Designing a minibinder against a MerR HTH family regulatory protein

The target is a MerR HTH family regulatory protein from Streptomyces sp. WMMB 322, possibly just one domain of it.

Target sequence: MTPMELVEIGEAARRVGVATSALRSYQERSIVTPAARHGGRRIYGPRELQMPAFVQFMRHLGLSPEDTRAVLQDSGDRWRQTVNENRHRAE

Starting binder: SSFEEKMEKEIEAAVKKIKKLAKKKDKLSDKELDELIDLLVKLLKLAFIYNQIFPDDKDEEVEELEEEILSLHVEVMKIIDKKKKQ

Backbone model:
């Protein structure tokens, strides 16, 4: 069985759950870096997509990329308070 | 190493628990949905930390777990969206 194949940006974006343009924006912001280049095209594996998946999920909960970086640096559950505050604010 | 193996088992356990909860989909209580979200945030953070500590790990089992994590976060986002519309 061959290990998980590296994929181009279109399939990578689908696996992260974002539009291709959003994944390009993540790369511009250094949230993702391709595993390699193949024929001049950027390719990604599941390892490279972990950070953008994390950022996308936290964004889905209402946190900015800046707040998400703080979650990575903090061992606590401060992100939960922010999410709960956003839910109550939407009333 | 023992530490690497412990982290990998912790990731695997979290994936299994999230999969069990996610199967309930629309039937999740608000409390169960909060638990599912908590578990997935912890899993995504742990997977990122694992990759930072062990960047050269090419183990097929780890790659399979990483693939499952990507699939799960998309699934949970869909569950969250469905619960918001109810």

All structures and binding effects here, however believable, are computed and not measured.

1. E67D/V76Q alters the third helix of the starting binder, which serves as the template until a design outperforms it. Glu67 grazes the target's Met4 and Pro46, and Val76 rests against its Phe57. Predicted binding is much weaker, and the swaps are dropped. The model finds no dependable placement for the binder. A polar glutamine may sit poorly beside the phenylalanine ring, but the two swaps cannot be judged separately.

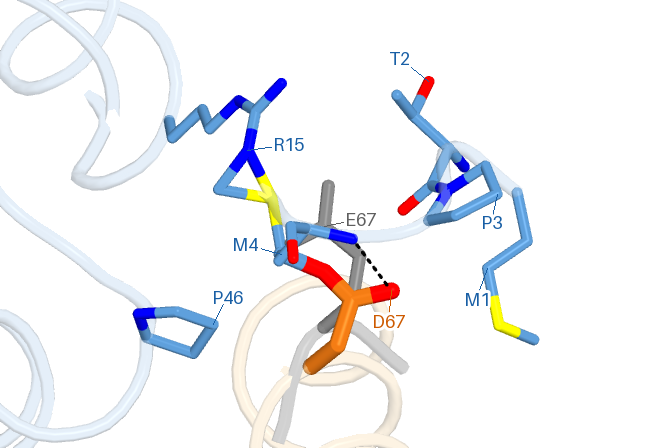
E67D near the target's Met4, Arg15 and Pro46, with the old side chain gray, the new one orange and target residues blue. Dashes in these pictures mark polar contacts in a single prediction; the description keeps to bonds found in a majority of the models.

2. V76A/I80V shortens two nonpolar side chains on the same helix. Both touch the target's Phe57, and Ile80 also meets its His60. The modelled interaction gets weaker, so the template stays. Ala76 still reaches Phe57, but Val80 lies against the target's His60 and Leu61 instead. The binder's Val41 and Leu44 also lose Phe57, suggesting that looser coverage of this ring is the cost.

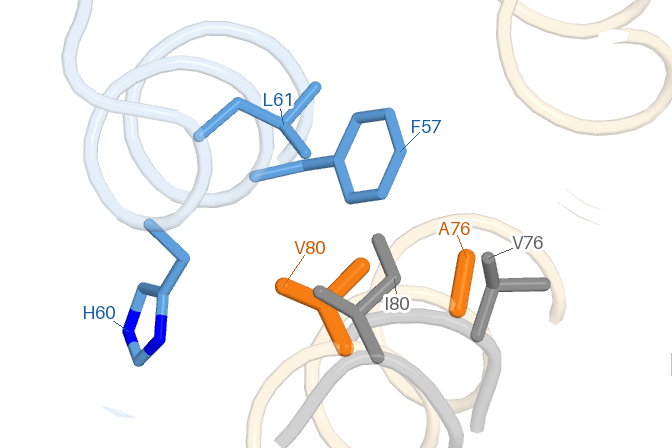
V76A/I80V beside the target's Phe57, His60 and Leu61.

3. V41A trims a second-helix valine that nestles among the target's Phe57, Met58 and Trp79. By the model, this design is far less likely to bind, and it is set aside. No reliable complex emerges. Alanine has two fewer methyl groups than valine, so it probably leaves a gap in a hydrophobic cluster that needs filling.

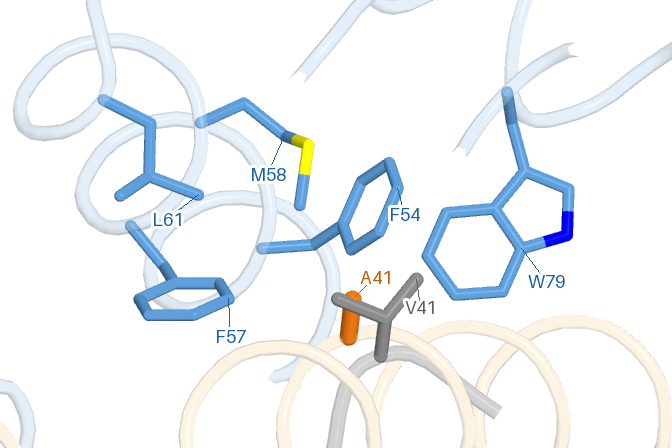
V41A among the target's Phe54, Phe57, Met58, Leu61 and Trp79.

4. I80L moves the branch point of the binder side chain that lies against the target's Phe57 and His60. The swap is predicted to diminish binding and is not kept. Leu80 retains both partners, but the binder's Glu66 and Met77 lose backbone hydrogen bonds to the target's Gln50 and His60, respectively. Leucine is as large as isoleucine, so its different shape may nudge the helix.

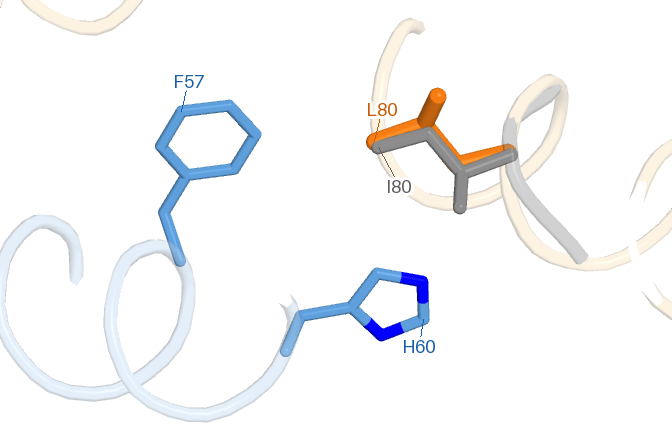
I80L with the target's Phe57 and His60, the old binder superimposed on the new pose.

5. L40Y/K45V changes two second-helix residues. Leu40 touches the target's Phe57. Lys45 lies along the target's Phe54, Val71 and Leu72 and hydrogen-bonds to the backbone of its Val71 and Asp74, where a helix gives way to a loop. The modelled interaction gets far weaker, and the template is unchanged. The binder's position becomes uncertain. Valine cannot make lysine's side-chain hydrogen bonds and tyrosine may crowd Phe57, so either could be responsible.

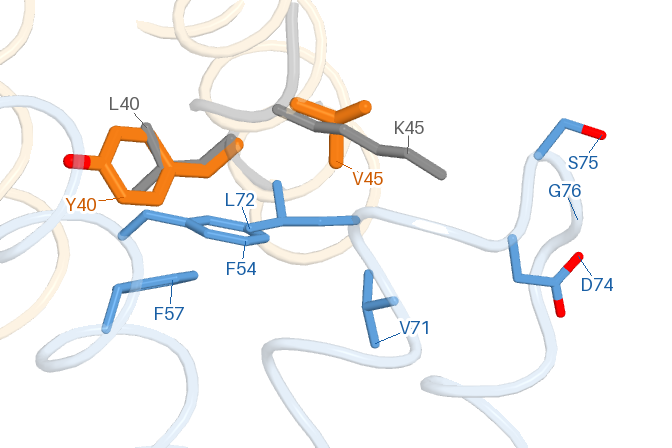
L40Y/K45V near the target's Phe57, Val71 and Asp74, the variant overlaid on the earlier pose.

6. K45Y puts an aromatic ring in place of the binder lysine that bonds to the target backbone at Val71 and Asp74. Predicted binding falls sharply, and lysine stays. The model cannot dock this design convincingly. Backbone carbonyls exposed at the end of a helix welcome a positive hydrogen-bond donor, and a stiff, neutral tyrosine is probably a poor stand-in.

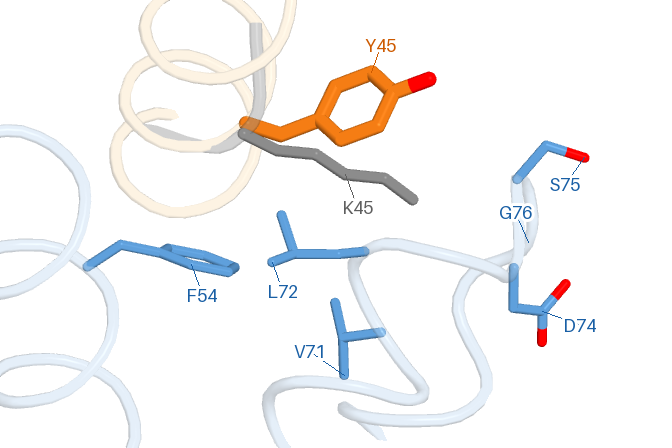
K45Y near the target's Phe54, Val71, Leu72 and Asp74, the variant overlaid on the earlier pose.

7. K45I/L70H replaces that same lysine along with third-helix Leu70, which contacts the target's Pro46 and Leu49. The pair is predicted to diminish binding greatly and is discarded. There is no trustworthy pose to inspect. Isoleucine could mimic lysine's greasy stem but not its charged tip, while histidine brings polarity to a nonpolar contact. Their separate effects are unknown.

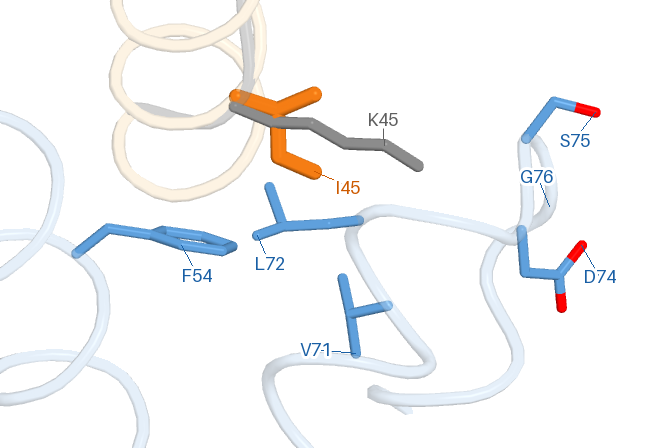
K45I by the target's Phe54, Val71, Leu72 and Asp74, the variant overlaid on the earlier pose.

8. D81G removes a side chain near the end of the binder's third helix, where Asp81 hydrogen-bonds to the target's His60. Predicted binding is essentially unchanged, and the template keeps its aspartate. Gly81 only brushes His60. The lost bond seems to be worth little, perhaps because water can satisfy polar groups at the rim of an interface just as well.

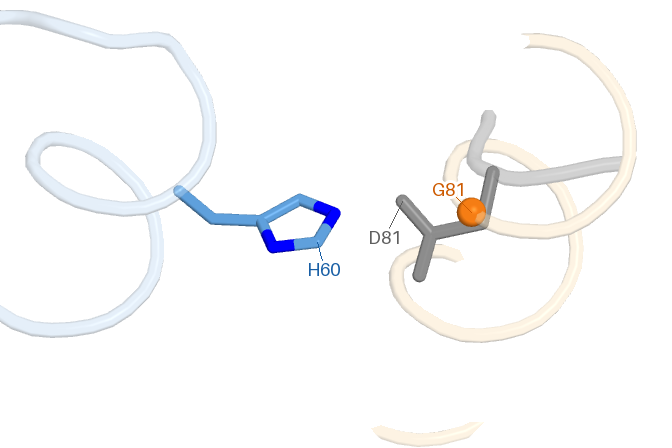
D81G next to the target's His60.

9. K45E reverses the charge of the binder residue that donates hydrogen bonds to the target's Val71 and Asp74 backbone. The design is much less likely to bind, by the model, and is not carried forward. It has no well-defined place on the target. Glutamate cannot donate those bonds, and its negative charge probably sits badly among carbonyl oxygens.

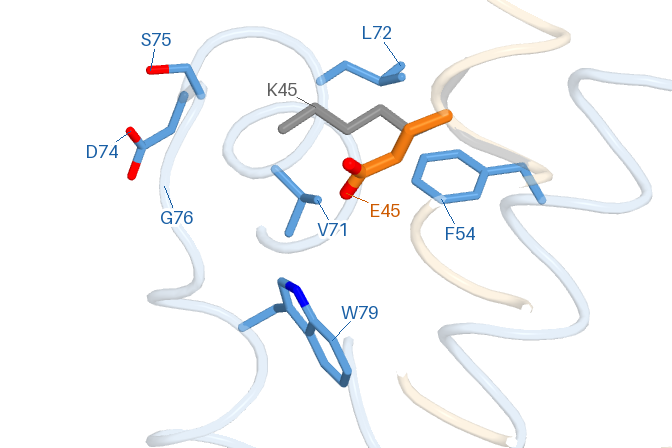
K45E near the target's Val71, Leu72, Asp74 and Ser75, the variant overlaid on the earlier pose.

10. K45E/H73Y combines that reversal with a swap at third-helix His73, which touches the target's Val16 and Ala53 and bonds to the Val16 backbone. Predicted binding is weaker than the template's, so neither swap is kept. Glu45 hydrogen-bonds to the target's Ser75 in place of lysine's backbone partners, and Tyr73 keeps histidine's contacts while adding the target's Phe57. The loss is smaller than with K45E alone, so tyrosine appears to compensate in part, possibly through that extra contact.

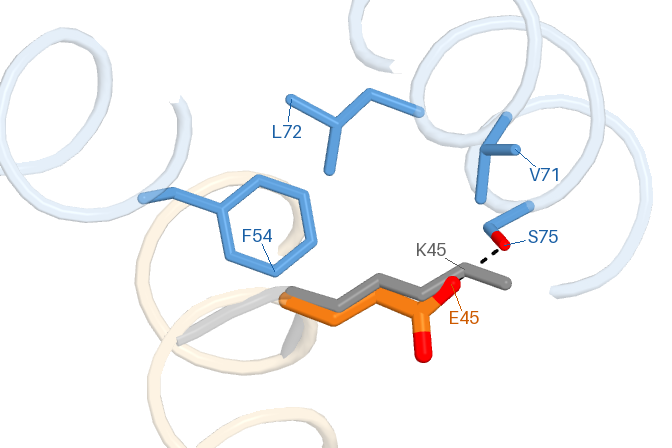
K45E with the target's Phe54, Val71, Leu72 and Ser75, the old binder superimposed on the new pose.

11. F48W/H73W enlarges two binder rings. Second-helix Phe48 sits against the target's Met51 and Leu72, and His73 against its Val16 and Ala53. The modelled interaction weakens drastically, leaving the template in place. No credible arrangement is found. Tyrosine could be accommodated at position 73, but tryptophan may be too bulky there, at position 48, or at both.

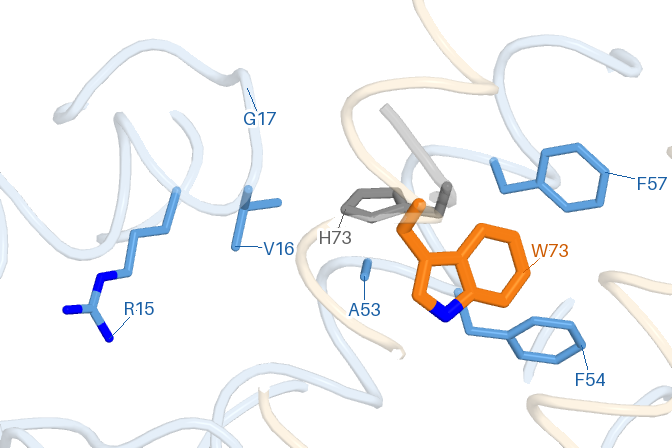
H73W among the target's Val16, Ala53, Phe54 and Phe57.

12. D34E/I80L lengthens second-helix Asp34, which forms a salt bridge with the target's Arg87, and repeats the swap beside its Phe57 and His60. By the model, binding becomes less likely, and the design is dropped. Glu34 finds no lasting partner despite keeping the charge, while Leu80 retains isoleucine's neighbours. I80L was already unfavourable alone, so the broken salt bridge cannot be assigned the loss.

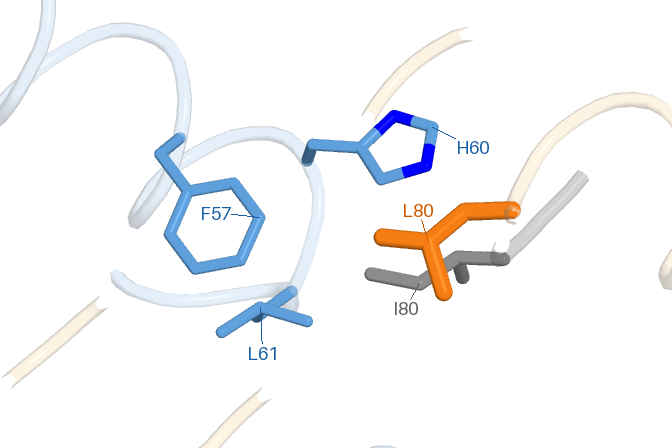
I80L beside the target's Phe57, His60 and Leu61.

13. V41Y/D57Q changes the binder valine lodged among the target's Phe57, Met58 and Trp79, plus a loop aspartate whose backbone bonds to the target's Arg47. Predicted binding is weaker, and the template stands. Gln57 preserves the backbone bond. Tyr41 meets the target's Phe54, Phe57 and Met58, but both it and the binder's Asp38 lose Trp79. The ring may be too large for this site, though the loop's lost charge could also matter.

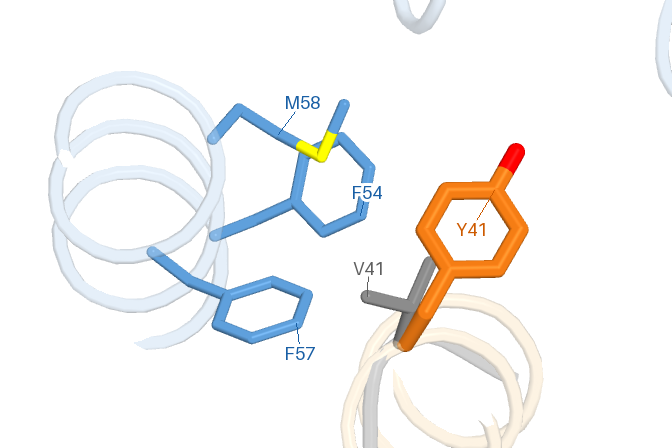
V41Y with the target's Phe54, Phe57 and Met58, the old binder superimposed on the new pose.

14. L44Y places a ring midway along the binder's second helix, where Leu44 touches the target's Phe54 and Phe57. The modelled interaction gets stronger, and this design becomes the template. Tyr44 gives up Phe57 but spreads across the target's Gln50, Ala53 and Phe54. Nearby, the binder's Lys42 gains the target's Trp79, and Lys45 adds a bond to the target's Leu72 backbone. This site apparently has room for a broad side chain that covers more surface.

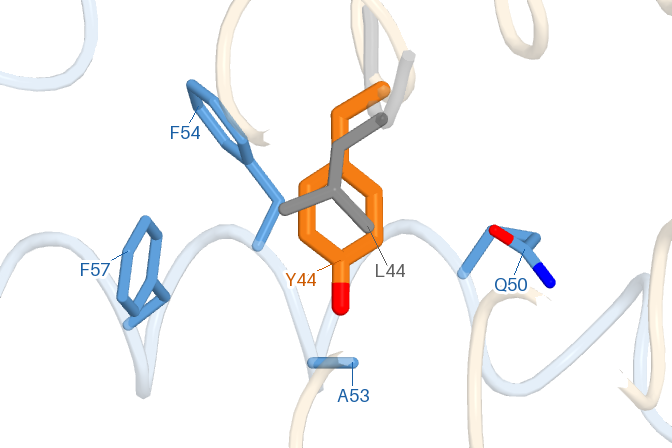
L44Y against the target's Gln50, Ala53, Phe54 and Phe57.

15. D34L makes a hydrocarbon of the binder aspartate that pairs with the target's Arg87. It is predicted to diminish binding severely, so Asp34 remains. The model no longer settles on a pose. Glutamate also lost the salt bridge, in a design that suffered less, so the bridge is probably not the whole explanation. A greasy side chain may itself be unwelcome at this polar edge.

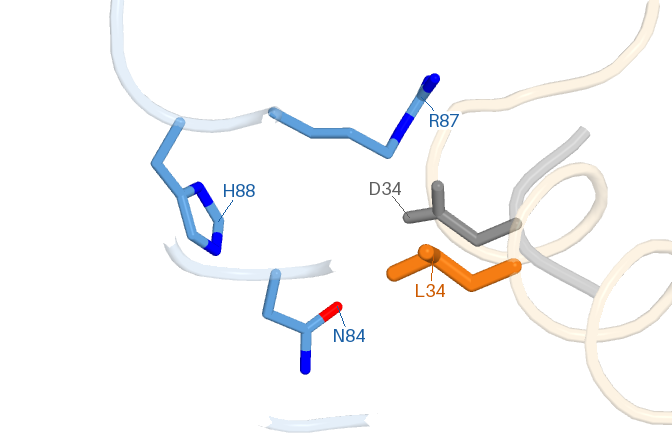
D34L near the target's Asn84, Arg87 and His88.

16. L40F/N51L alters two second-helix positions. Leu40 contacts the target's Phe57, while Asn51 leans on its Arg47 and hydrogen-bonds to it. Predicted binding comes out weaker, and both swaps are dropped. Phe40 still meets Phe57 and Leu51 still meets Arg47, but the hydrogen bond is gone, as is the bond from the binder's Lys45 to the target's Leu72. Losing these polar links is a plausible cause, although neither swap is tested alone.

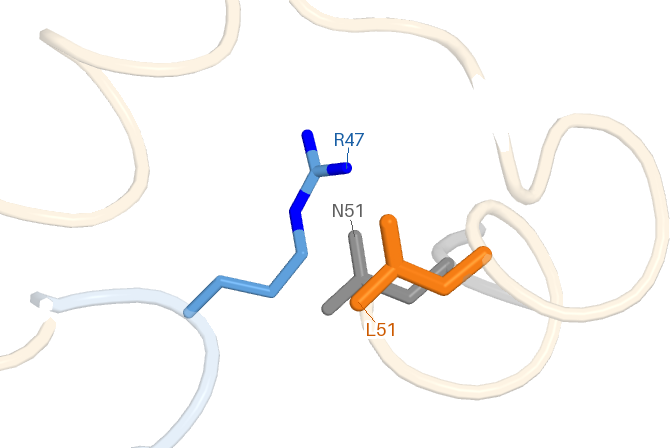
N51L beside the target's Arg47.

17. I37L reshapes a second-helix side chain that, in this template, touches the target's Phe57, Leu61 and Arg87. The design is less likely to bind, by the model, and isoleucine is retained. Leu37 keeps Phe57 and Leu61 but loses Arg87. Further along, the binder's Lys45 trades its bonds to the target's Val71 and Leu72 backbone for one to Gly76. As at position 80, a change of branching seems enough to disturb distant contacts.

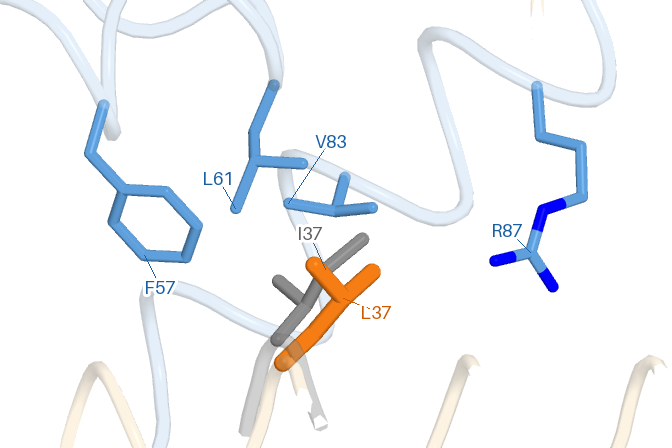
I37L among the target's Phe57, Leu61, Val83 and Arg87.

18. F48Q/E66D changes one residue on each contacting helix. Phe48 now touches the target's Gln50, Met51, Phe54 and Leu72. Glu66 lies by the target's Pro46, forms a salt bridge with Arg47 and bonds through its backbone to Gln50. Predicted binding is stronger, and both swaps join Tyr44 in the template. Gln48 touches only Met51, while Asp66 stays against Pro46 and Arg47 and hydrogen-bonds to Gln50. The binder's Asn51 also gains a bond to Gln50, and its Lys58 moves away from the like-charged Arg47. Better polar pairing may explain the gain, but neither swap can take sole credit.

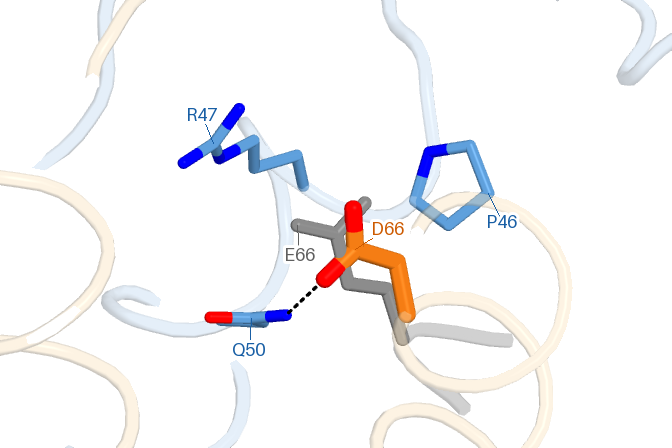
E66D with the target's Pro46, Arg47 and Gln50.

19. H73L/M77T changes residues one turn apart on the binder's third helix. His73 bonds to the target's Val16 backbone and touches Val16, Ala53 and Phe57, while Met77 lies along the target's Gln56, Phe57 and His60. The pair is predicted to boost binding and enters the template. Leu73 leaves Val16 and settles against the target's Gln50, Ala53, Phe54 and Phe57, and the smaller Thr77 keeps Phe57 and His60. A closer nonpolar fit probably outweighs the lost hydrogen bond, though the swaps' contributions cannot be separated.

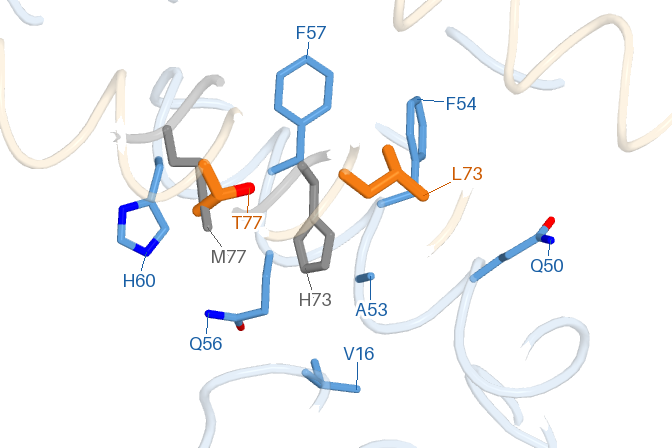
H73L/M77T among the target's Val16, Gln50, Ala53, Phe54, Phe57 and His60.

The best design overall carries L44Y/F48Q/E66D/H73L/M77T. Its predicted binding is much stronger than that of the starting binder, and the model is confident of its interface.

Final binder: SSFEEKMEKEIEAAVKKIKKLAKKKDKLSDKELDELIDLLVKLYKLAQIYNQIFPDDKDEEVEELDEEILSLLVEVTKIIDKKKKQ

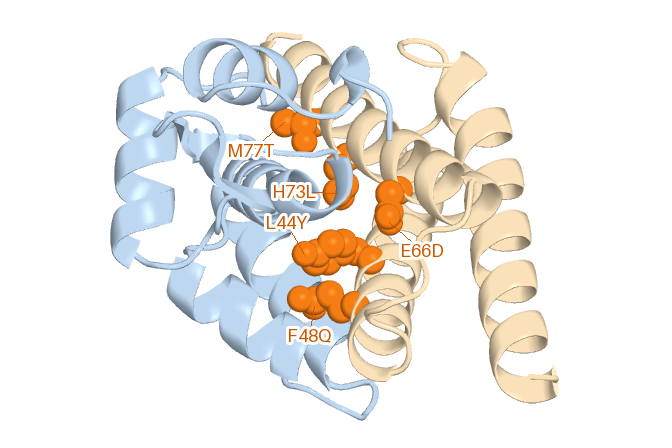
The whole final complex, with the target pale blue, the binder pale orange and side chains that differ from the start as orange spheres.

The predictions favor a binder that fits closely around the target's Phe54 and Phe57 and the neighbouring Leu61 and Trp79. On the binder, that means branched nonpolar residues of particular shapes: isoleucine at 37 and 80, valine at 41, and probably the original Leu40 and Val76. Position 44 benefits from tyrosine, which in the final complex also hydrogen-bonds to the target's Met51 backbone. Leu73 with Thr77 is favored as a pair.

Around this core, the predictions favor specific polar partners. The binder's Lys45 supplies a long, positive donor for the target backbone at Val71, Leu72 and Asp74, and its Asp34 pairs with the target's Arg87. The binder's Asn51 and Asp66 serve the target's Arg47 and Gln50 region, with Asp66 supported only in combination with Gln48. The side chain at binder position 81 appears dispensable.

The modelled results argue against replacing Lys45, shrinking Val41, making position 34 greasy, or assuming that leucine can stand in for isoleucine. Designs with tyrosine at 41, glutamine at 76, or tryptophans at 48 and 73 also fare worse, though each of those swaps was tried only alongside another.